# Nanobody variants against a DUF7079 domain-containing protein

A glutamate stood at the centre of a helical site on the target, a DUF7079 domain-containing protein from Pseudomonadota, and the starting nanobody met it with both hydrogen bonds and packing. All structures and outcomes here were computed, not measured, with each effect judged from a predicted interface.

Target sequence: MGNILTDIDLCEALSDIFVDNEVDYEYIASVAKHFPLEHVEMVFFEWVAPVCYTNGFTPVPPVWTFFDREQLWEDIQIVREKKIMGNKIEKIKMDIRQCFLRRYLAKDWQYLKKRLVD

Starting nanobody: EVQLLESGGGLVQPGGSLRLSCAASGFTFRYYPMSWVRQAPGKGPEWVSAIGTVGIYIDYADSVKGRFTISRDNSKNTLYLQMNSLRAEDTAVYYCAKGLYPDPDGDYYRGQGTLVTVSS

A model of the two together, with the target as the first chain:
């Protein structure tokens, strides 16, 4: 059995940042520390954030079922596919959103990162 | 534990058609994009086509565009390649692979392949 962790486990752990204002950064770090830092950063900003971030226009707050492990992974695959295979308009929209996410979530990332490099 | 089983190859005349199937097991098929790769005798492997997890994103090599159609049925864990207007240069062993653009020189999961021979 052991502690072999996968990208799915990492994505699930990182999604906790977006579900509730009670974020267990120690748990998230306990999963994320098993991966190279550069990989965790990419997964956080490029995979998880685009799927899990809402910009406050959703009237219903996120619940655990919105970040179900299997659904989360499926939605992430669609984002990854769009980055590679999307049309020109889709790719421009993704780039704009990525710039926004990196600025808006910079403090959240630095807070997690301190626990990974510490 | 990942298993991919290609079938549907055979001997066909130029201009003919074949439909390849790839039965997948040992992983959650709907979670992964899939591709077809082929290897002609005496040549390196050549990427043919890829399909995203839900079939929204599809890509083809220029050499097969307009003649080949990739599809998938996630309820049957099966990947398909419909090959029309076949040409002699399509003769190859066809492999299905896990991923959009597997590196032919790297690690990737593929089956044993199915031989397609296009000859008059």
């Amino acid at each position: 059995m052991g502690n072999i962790l996968t990208d799915i486990d990492l994505c699930e752990a990182l999604s906790d940042i977006f579900v509730d204002n009670e974020v267990d950064y120690e748990y998230i770090a306990s999963v994320a520390k098993h991966f190279p830092l550069e990989h965790v950063e990419m997964v956080f900003f490029e995979w998880v954030a685009p799927v899990c971030y809402t910009n406050g226009f959703t009237p219903v707050p996120p619940v655990w079922t919105f970040f179900d492990r299997e659904q989360l992974w499926e939605d992430i695959q669609i984002v990854r596919e769009k980055k590679i295979m999307g049309n020109k308009i889709e790719k421009i929209k993704m780039d704009i959103r990525q710039c926004f996410l990196r600025r808006y979530l910079a403090k959240d990332w630095q807070y997690l990162k301190k626990r990974l490099v510490d | 534990e990942v298993q991919l089983l290609e079938s549907g190859g055979g001997l066909v005349q130029p201009g003919g058609s074949l439909r390849l199937s790839c039965a997948a097991s040992g992983f959650t098929f709907r979670y992964y994009p899939m591709s077809w790769v082929r290897q002609a005798p005496g040549k390196g492997p050549e990427w043919v086509s890829a399909i995203g997890t839900v079939g929204i994103y599809i890509d083809y090599a220029d050499s097969v565009k307009g003649r080949f159609t990739i599809s998938r049925d996630n309820s049957k864990n099966t990947l398909y390649l419909q090959m029309n207007s076949l040409r002699a240069e399509d003769t190859a062993v066809y492999y299905c692979a896990k991923g959009l653009y597997p590196d032919p020189d790297g690690d990737y999961y593929r089956g044993q392949g199915t031989l397609v021979t296009v000859s008059s």

Numbering is sequential along each chain, not by an antibody scheme. That glutamate, target Glu81, hydrogen-bonded to Thr53 in the binder's CDR2 loop. Binder Tyr57 lay against target Glu81, Lys82 and Met85 and hydrogen-bonded to Glu90. In CDR1, Arg30 formed a salt bridge with target Glu74, and Tyr31 rested on target Glu70 and Trp73. In CDR3, Leu100 and Tyr101 met target Met85 and Ile84, respectively. This design was the first lead, and each variant was made from the current lead and compared with it.

1. Tryptophan in place of both Tyr32 and Asp59, with arginine in place of Leu100, was expected to lower affinity sharply. Tyr32 and Asp59 had only grazed the target, while Leu100 had packed against its Met85. No reliable pose emerged; added bulk or a charge beside that methionine may have been responsible.

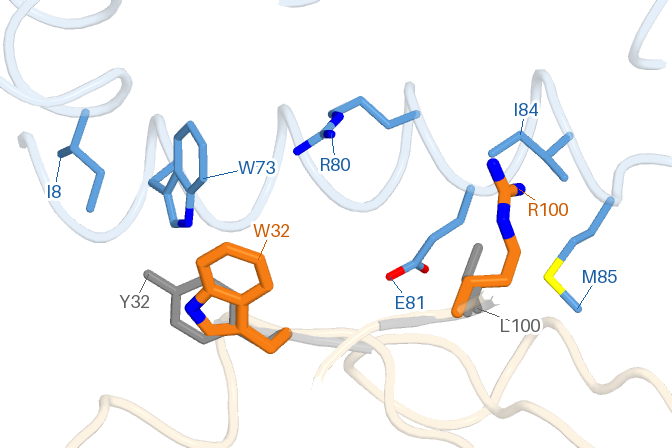
Arginine at 100 and tryptophan at 32 overlaid on the earlier pose near target Trp73 and Met85, with old side chains gray, new ones orange and target residues blue. Throughout, dashed lines are the polar contacts of just the one model drawn; the text counts only contacts that most of the models share.

2. With alanine in place of both Pro33 and Tyr57, and aspartate in place of Leu100, the predicted interaction was strongly disfavoured. The binder could not be placed with confidence. Losing the tyrosine ring and the leucine plausibly removed much of the nonpolar cover over target Met85.

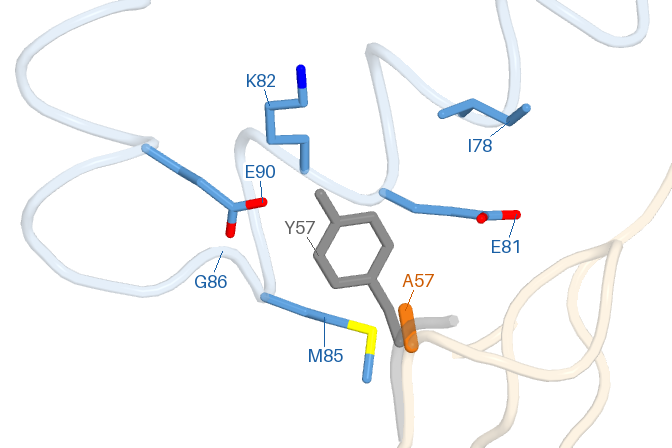
Alanine in place of Tyr57, overlaid on the earlier pose near target Glu81, Lys82, Met85 and Glu90.

3. For glutamine in place of Val54 and threonine in place of Ile58, the binding prediction was a gain. Valine had only brushed target Glu74, whereas the longer glutamine packed against target Ile78. Position 58 stayed at the fringe of target Met85, so glutamine seemed the likelier contributor, though it was not tested alone. Both mutations were carried forward.

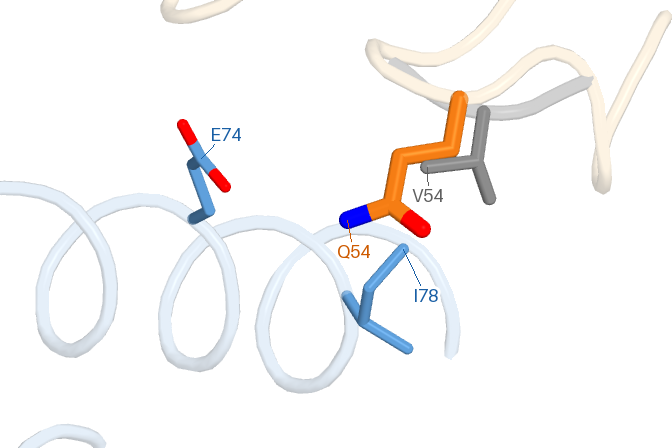
Glutamine in place of Val54, with target Glu74 and Ile78.

4. The variant with isoleucine in place of Gln54 and leucine in place of Thr58 was predicted to bind worse. Isoleucine still lay against target Ile78, position 58 remained marginal, and binder Tyr31 gained a hydrogen bond to target Glu70. The contacts did not explain the decline.

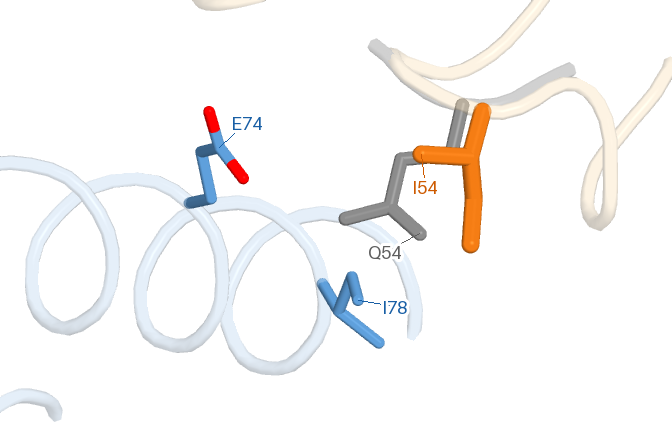
Isoleucine in place of Gln54, with target Glu74 and Ile78.

5. Given lysine in place of Arg30, tryptophan in place of Tyr32 and methionine in place of Tyr57, the binder was expected to bind far worse. Arg30 had bridged target Glu70 and Glu74 in the current lead, and Tyr32 had lacked a steady partner. Lysine kept the charge without arginine's forked tip, and methionine offered neither ring nor hydroxyl; either might account for the uncertain pose.

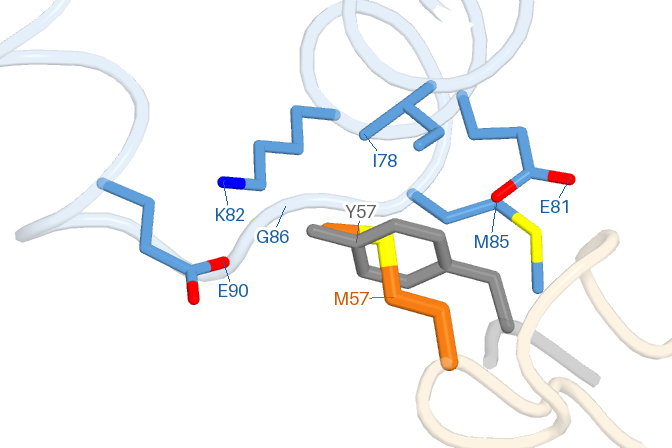
Methionine in place of Tyr57, with target Glu81, Lys82, Met85 and Glu90.

6. Serine in place of Thr53, arginine in place of Gln54 and isoleucine in place of Thr58 were expected to reduce affinity greatly. Thr53 had held target Gln77 and Glu81, and Gln54 had met target Ile78. No dependable pose remained, perhaps because a long, charged arginine suited that isoleucine poorly.

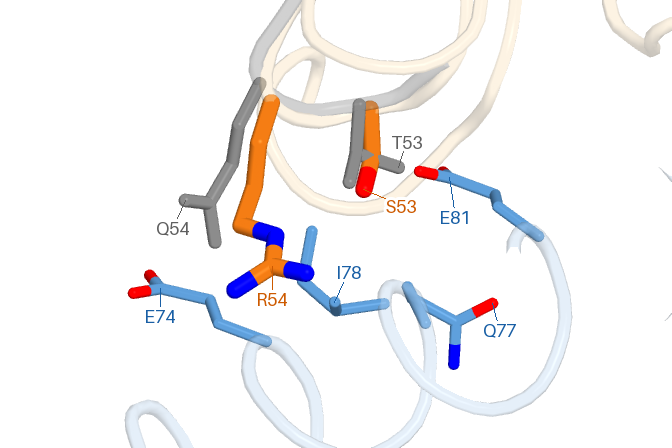
Serine at 53 and arginine at 54, overlaid on the earlier pose near target Gln77, Ile78 and Glu81.

7. With isoleucine in place of Thr58, proline in place of Tyr101 and tyrosine in place of Asp105, the modelled interaction was disfavoured. Position 101 lost its light touch on target Ile84 and Met85, while Tyr105 reached new ground at target Met42 and Trp47. Binder Tyr57 and Asp59 also gained packing, so the contacts left the result unexplained. Proline may have constrained CDR3 unhelpfully.

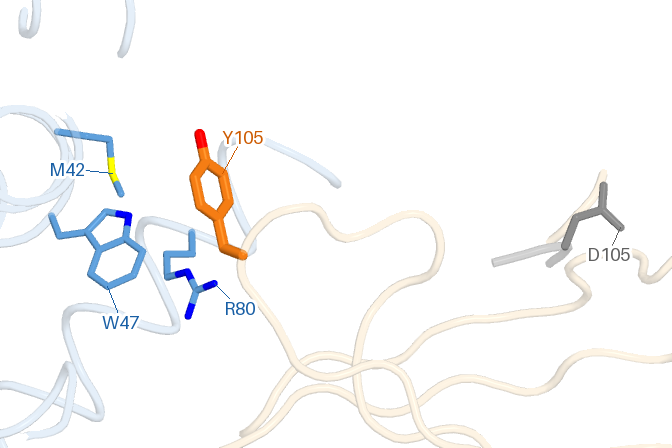
Tyrosine in place of Asp105 near target Met42 and Trp47, with the old binder overlaid on the new pose.

8. For threonine in place of Tyr57 and isoleucine in place of Leu100, the binding prediction was a large loss. The old pair had covered target Glu81, Lys82, Ile84 and Met85, and the variant had no trustworthy pose. Threonine kept a hydroxyl but probably lacked the ring's reach.

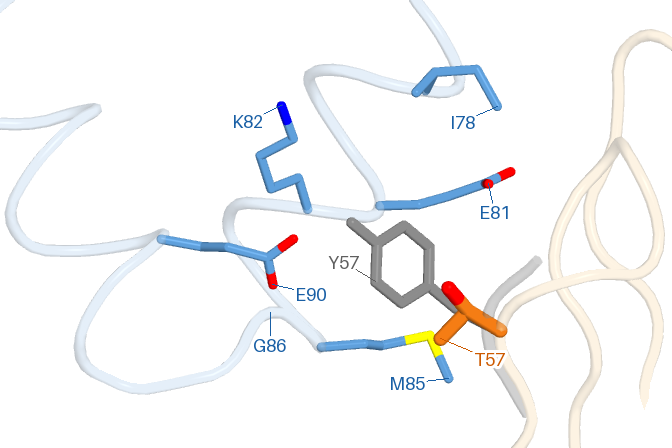
Threonine in place of Tyr57, overlaid on the earlier pose near target Glu81, Lys82 and Met85.

9. The variant with lysine in place of Tyr31 and histidine in place of Tyr57 was predicted to bind far worse. Tyr31 had nestled among target Ile8, Glu70, Trp73 and Glu74, with Tyr57 at the site's other end. Disturbing both packing regions at once may explain why no convincing complex appeared.

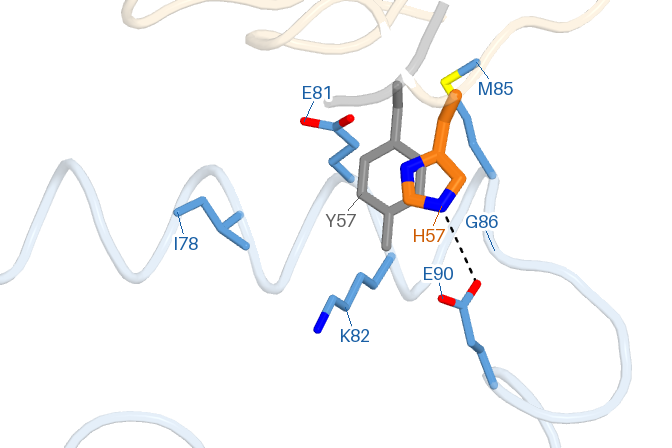
Histidine in place of Tyr57, with target Glu81, Lys82, Met85 and Glu90.

10. Given leucine in place of Pro33, serine in place of Thr53 and glycine in place of Asp105, the binder was expected to bind better. Proline had skimmed target Glu81, whereas leucine packed against target Met85, a plausible hydrophobic gain. Serine kept the hydrogen bonding to target Glu81 without threonine's packing, and position 105 still had no steady contact. Binder Tyr31 lost its packing with target Ile8, Tyr57 its hydrogen bond to target Glu90, and Leu100 its packing with target Met85. All three mutations entered the current lead.

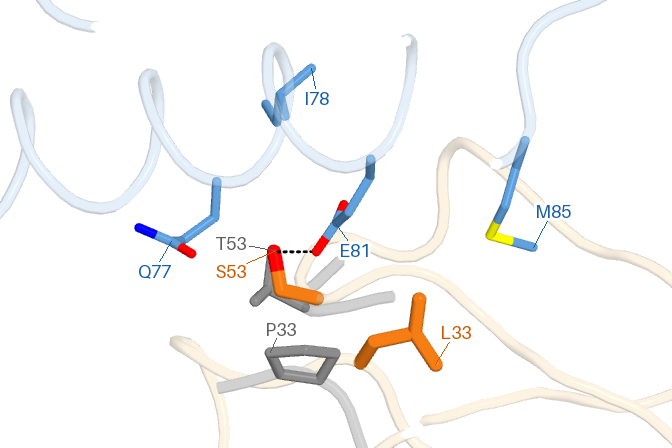
Serine at 53 and leucine at 33, with target Gln77, Glu81 and Met85.

11. Tyrosine in place of Arg30 and leucine in place of Tyr31 were expected to lower affinity steeply. Arg30 had paired with target Glu70 and Glu74, while Tyr31 had hydrogen-bonded to that Glu70 and leaned on target Trp73 and Glu74. The pose became unreliable, consistent with removing a positive charge and a hydroxyl from an acidic patch.

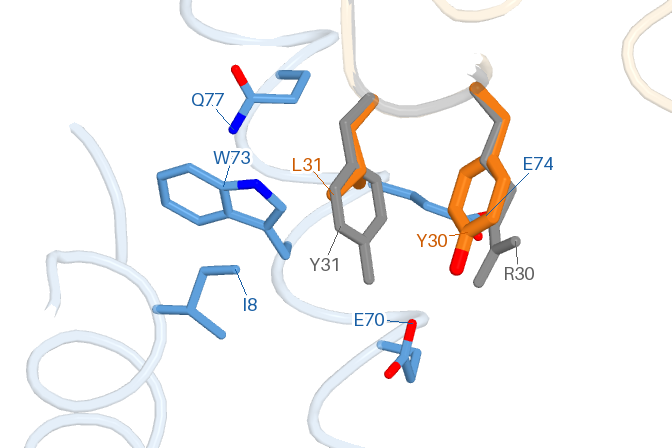
Tyrosine at 30 and leucine at 31, overlaid on the earlier pose near target Glu70, Trp73 and Glu74.

12. With histidine in place of Tyr31 and leucine in place of Gln54, the computed interaction was heavily disfavoured. Arg30 remained, yet no firm pose was found. The smaller ring may have fitted target Trp73 less well, or leucine may have been a poor substitute for glutamine at target Ile78.

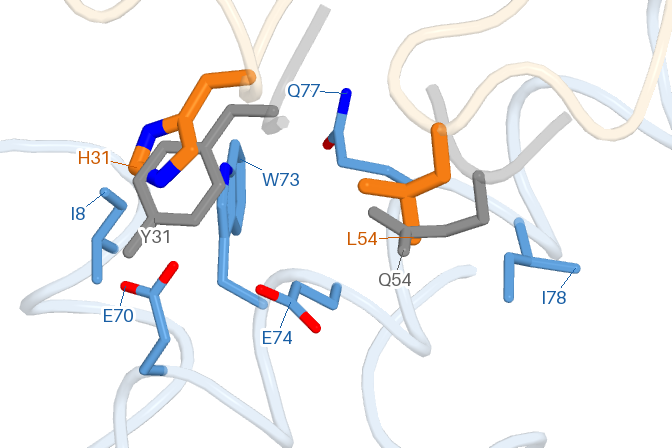
Histidine at 31 and leucine at 54, with target Glu70, Trp73 and Ile78.

13. For tyrosine in place of Arg30 and methionine in place of Tyr31, the binding prediction was a severe loss. The binder's placement was uncertain. Neutral tyrosine could not reproduce the salt bridges, and flexible methionine presumably offered target Trp73 less than a flat ring had.

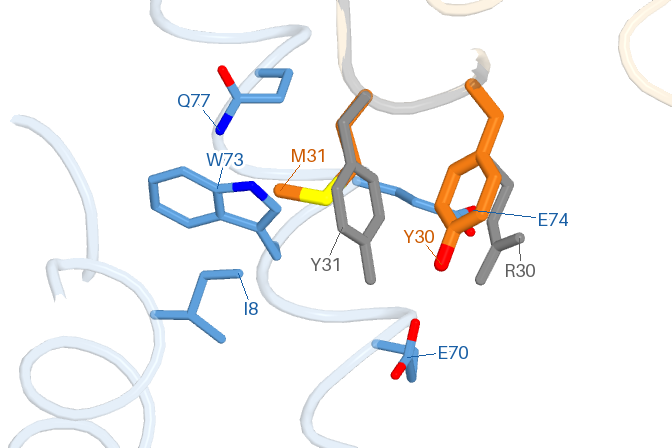
Tyrosine at 30 and methionine at 31, overlaid on the earlier pose near target Glu70, Trp73 and Glu74.

14. The variant with tyrosine in place of Arg30, proline in place of Tyr31 and asparagine in place of Ser53 was predicted to bind much worse. It altered the partners of target Glu70, Trp73, Glu74 and Glu81 together and yielded no credible pose, so no single cause could be assigned.

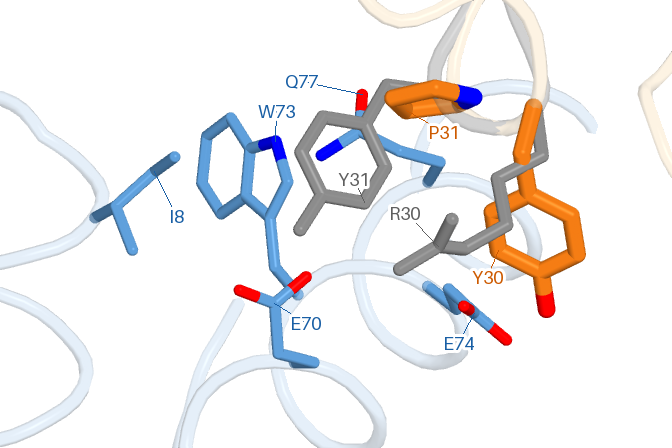
Tyrosine at 30 and proline at 31, overlaid on the earlier pose near target Glu70, Trp73 and Glu74.

15. Given lysine in place of Tyr31 and methionine in place of Asp59, the binder was expected to bind far worse. The pose was unresolved. Asp59 had scarcely reached target Met85, which made losing the ring against target Trp73 the likelier cause, even with target glutamates nearby to suit a lysine.

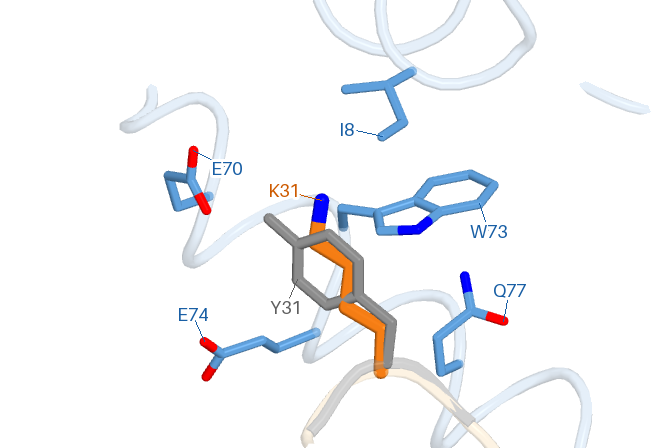
Lysine in place of Tyr31, overlaid on the earlier pose near target Glu70, Trp73 and Glu74.

16. Asparagine in place of Arg30 and glutamate in place of Tyr57 were expected to cut affinity sharply. The salt-bridging charge and the ring over target Glu81, Lys82 and Met85 were both gone, and no reliable pose emerged. The new acid may also have repelled target Glu81.

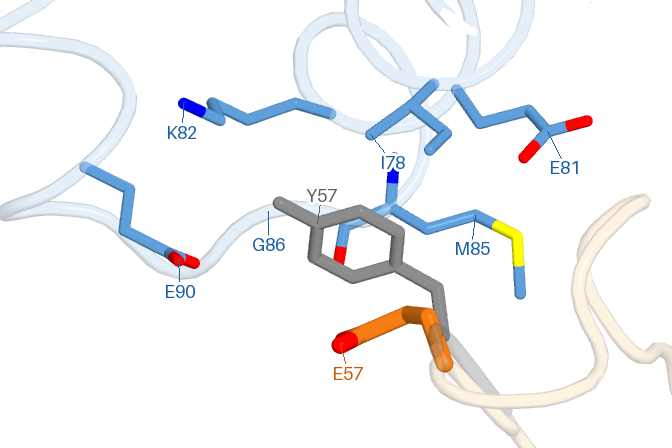
Glutamate in place of Tyr57, overlaid on the earlier pose near target Glu81, Lys82 and Met85.

17. With tyrosine in place of Leu100 and lysine in place of Tyr101, the predicted interaction was favoured. Leu100 by then only grazed target Ile84, whereas tyrosine packed against target Ile84 and Met85; binder Leu33 also gained packing with target Glu81. Position 101 had no steady contact before or after, which suggested, without proving, that the broader ring at 100 helped. Both mutations were kept.

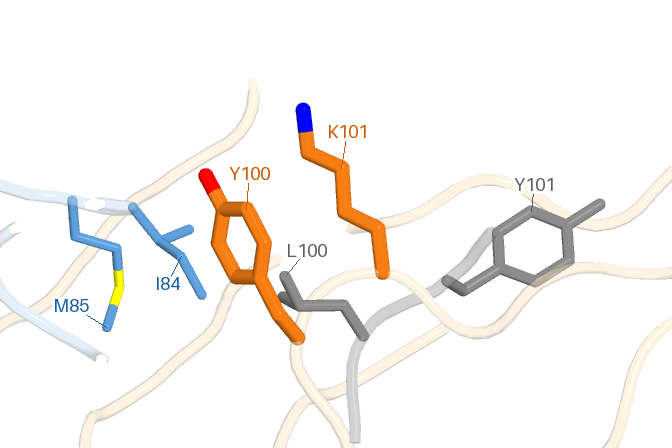
Tyrosine at 100 and lysine at 101, with target Ile84 and Met85.

18. For leucine in place of Arg30, arginine in place of Tyr31 and aspartate in place of Leu33, the binding prediction was a large loss. No dependable pose survived the replacement of CDR1's salt-bridging and packing residues. Aspartate probably fitted badly where leucine had lain against the target's acidic Glu81 and nonpolar Met85.

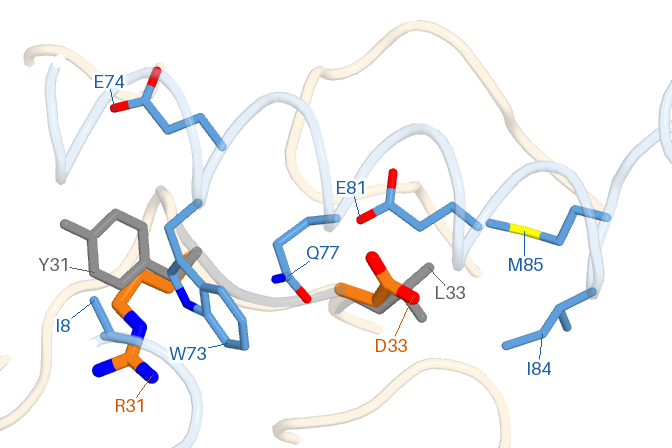
Arginine at 31 and aspartate at 33, overlaid on the earlier pose near target Trp73, Glu81 and Met85.

19. The variant with asparagine in place of Gly52 and lysine in place of Gln54 was predicted to bind far worse. Gly52 had lightly touched target Glu81 and Met85, so a side chain there may have crowded them, while lysine put a charge where glutamine had met target Ile78. Without a secure pose, both explanations remained conjecture.

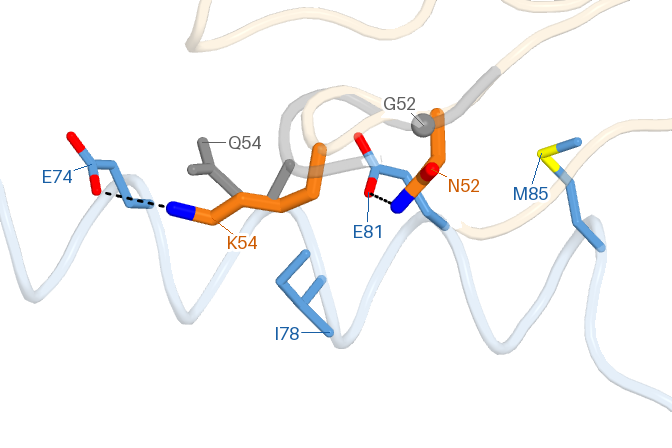
Asparagine at 52 and lysine at 54, with target Ile78, Glu81 and Met85.

The best design overall was variant 17, predicted to bind far better than the start. It carried Leu33, Ser53, Gln54, Thr58, Tyr100, Lys101 and Gly105, and its interface was modelled with confidence.

Final nanobody: EVQLLESGGGLVQPGGSLRLSCAASGFTFRYYLMSWVRQAPGKGPEWVSAIGSQGIYTDYADSVKGRFTISRDNSKNTLYLQMNSLRAEDTAVYYCAKGYKPDPGGDYYRGQGTLVTVSS

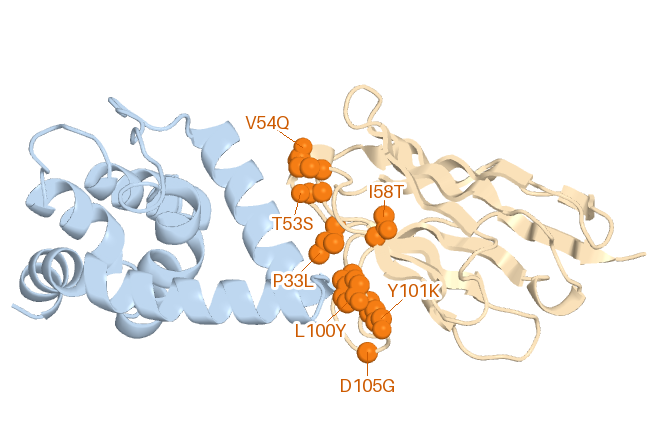
The whole final complex, with the target pale blue, the binder pale orange and side chains that differ from the start as orange spheres.

The predictions favoured a binder that matched the site's acidic end and covered its nonpolar end. In CDR1, that meant arginine at 30 for target Glu70 and Glu74, tyrosine at 31 against target Trp73, and leucine at 33 over target Glu81 and Met85. In CDR2, it meant a small hydroxyl side chain at 53 for target Glu81, Gln54 and Ile56 against target Ile78, and tyrosine at 57 across target Glu81, Lys82, Met85 and Gly86. In CDR3, it meant tyrosine at 100 over target Ile84 and Met85.

The predictions argued against replacing binder Arg30, Tyr31 or Tyr57, and against charged side chains at 33, 54 or 100. Added contacts alone did not ensure a gain. Because every variant combined mutations, these preferences for individual positions remained inferences.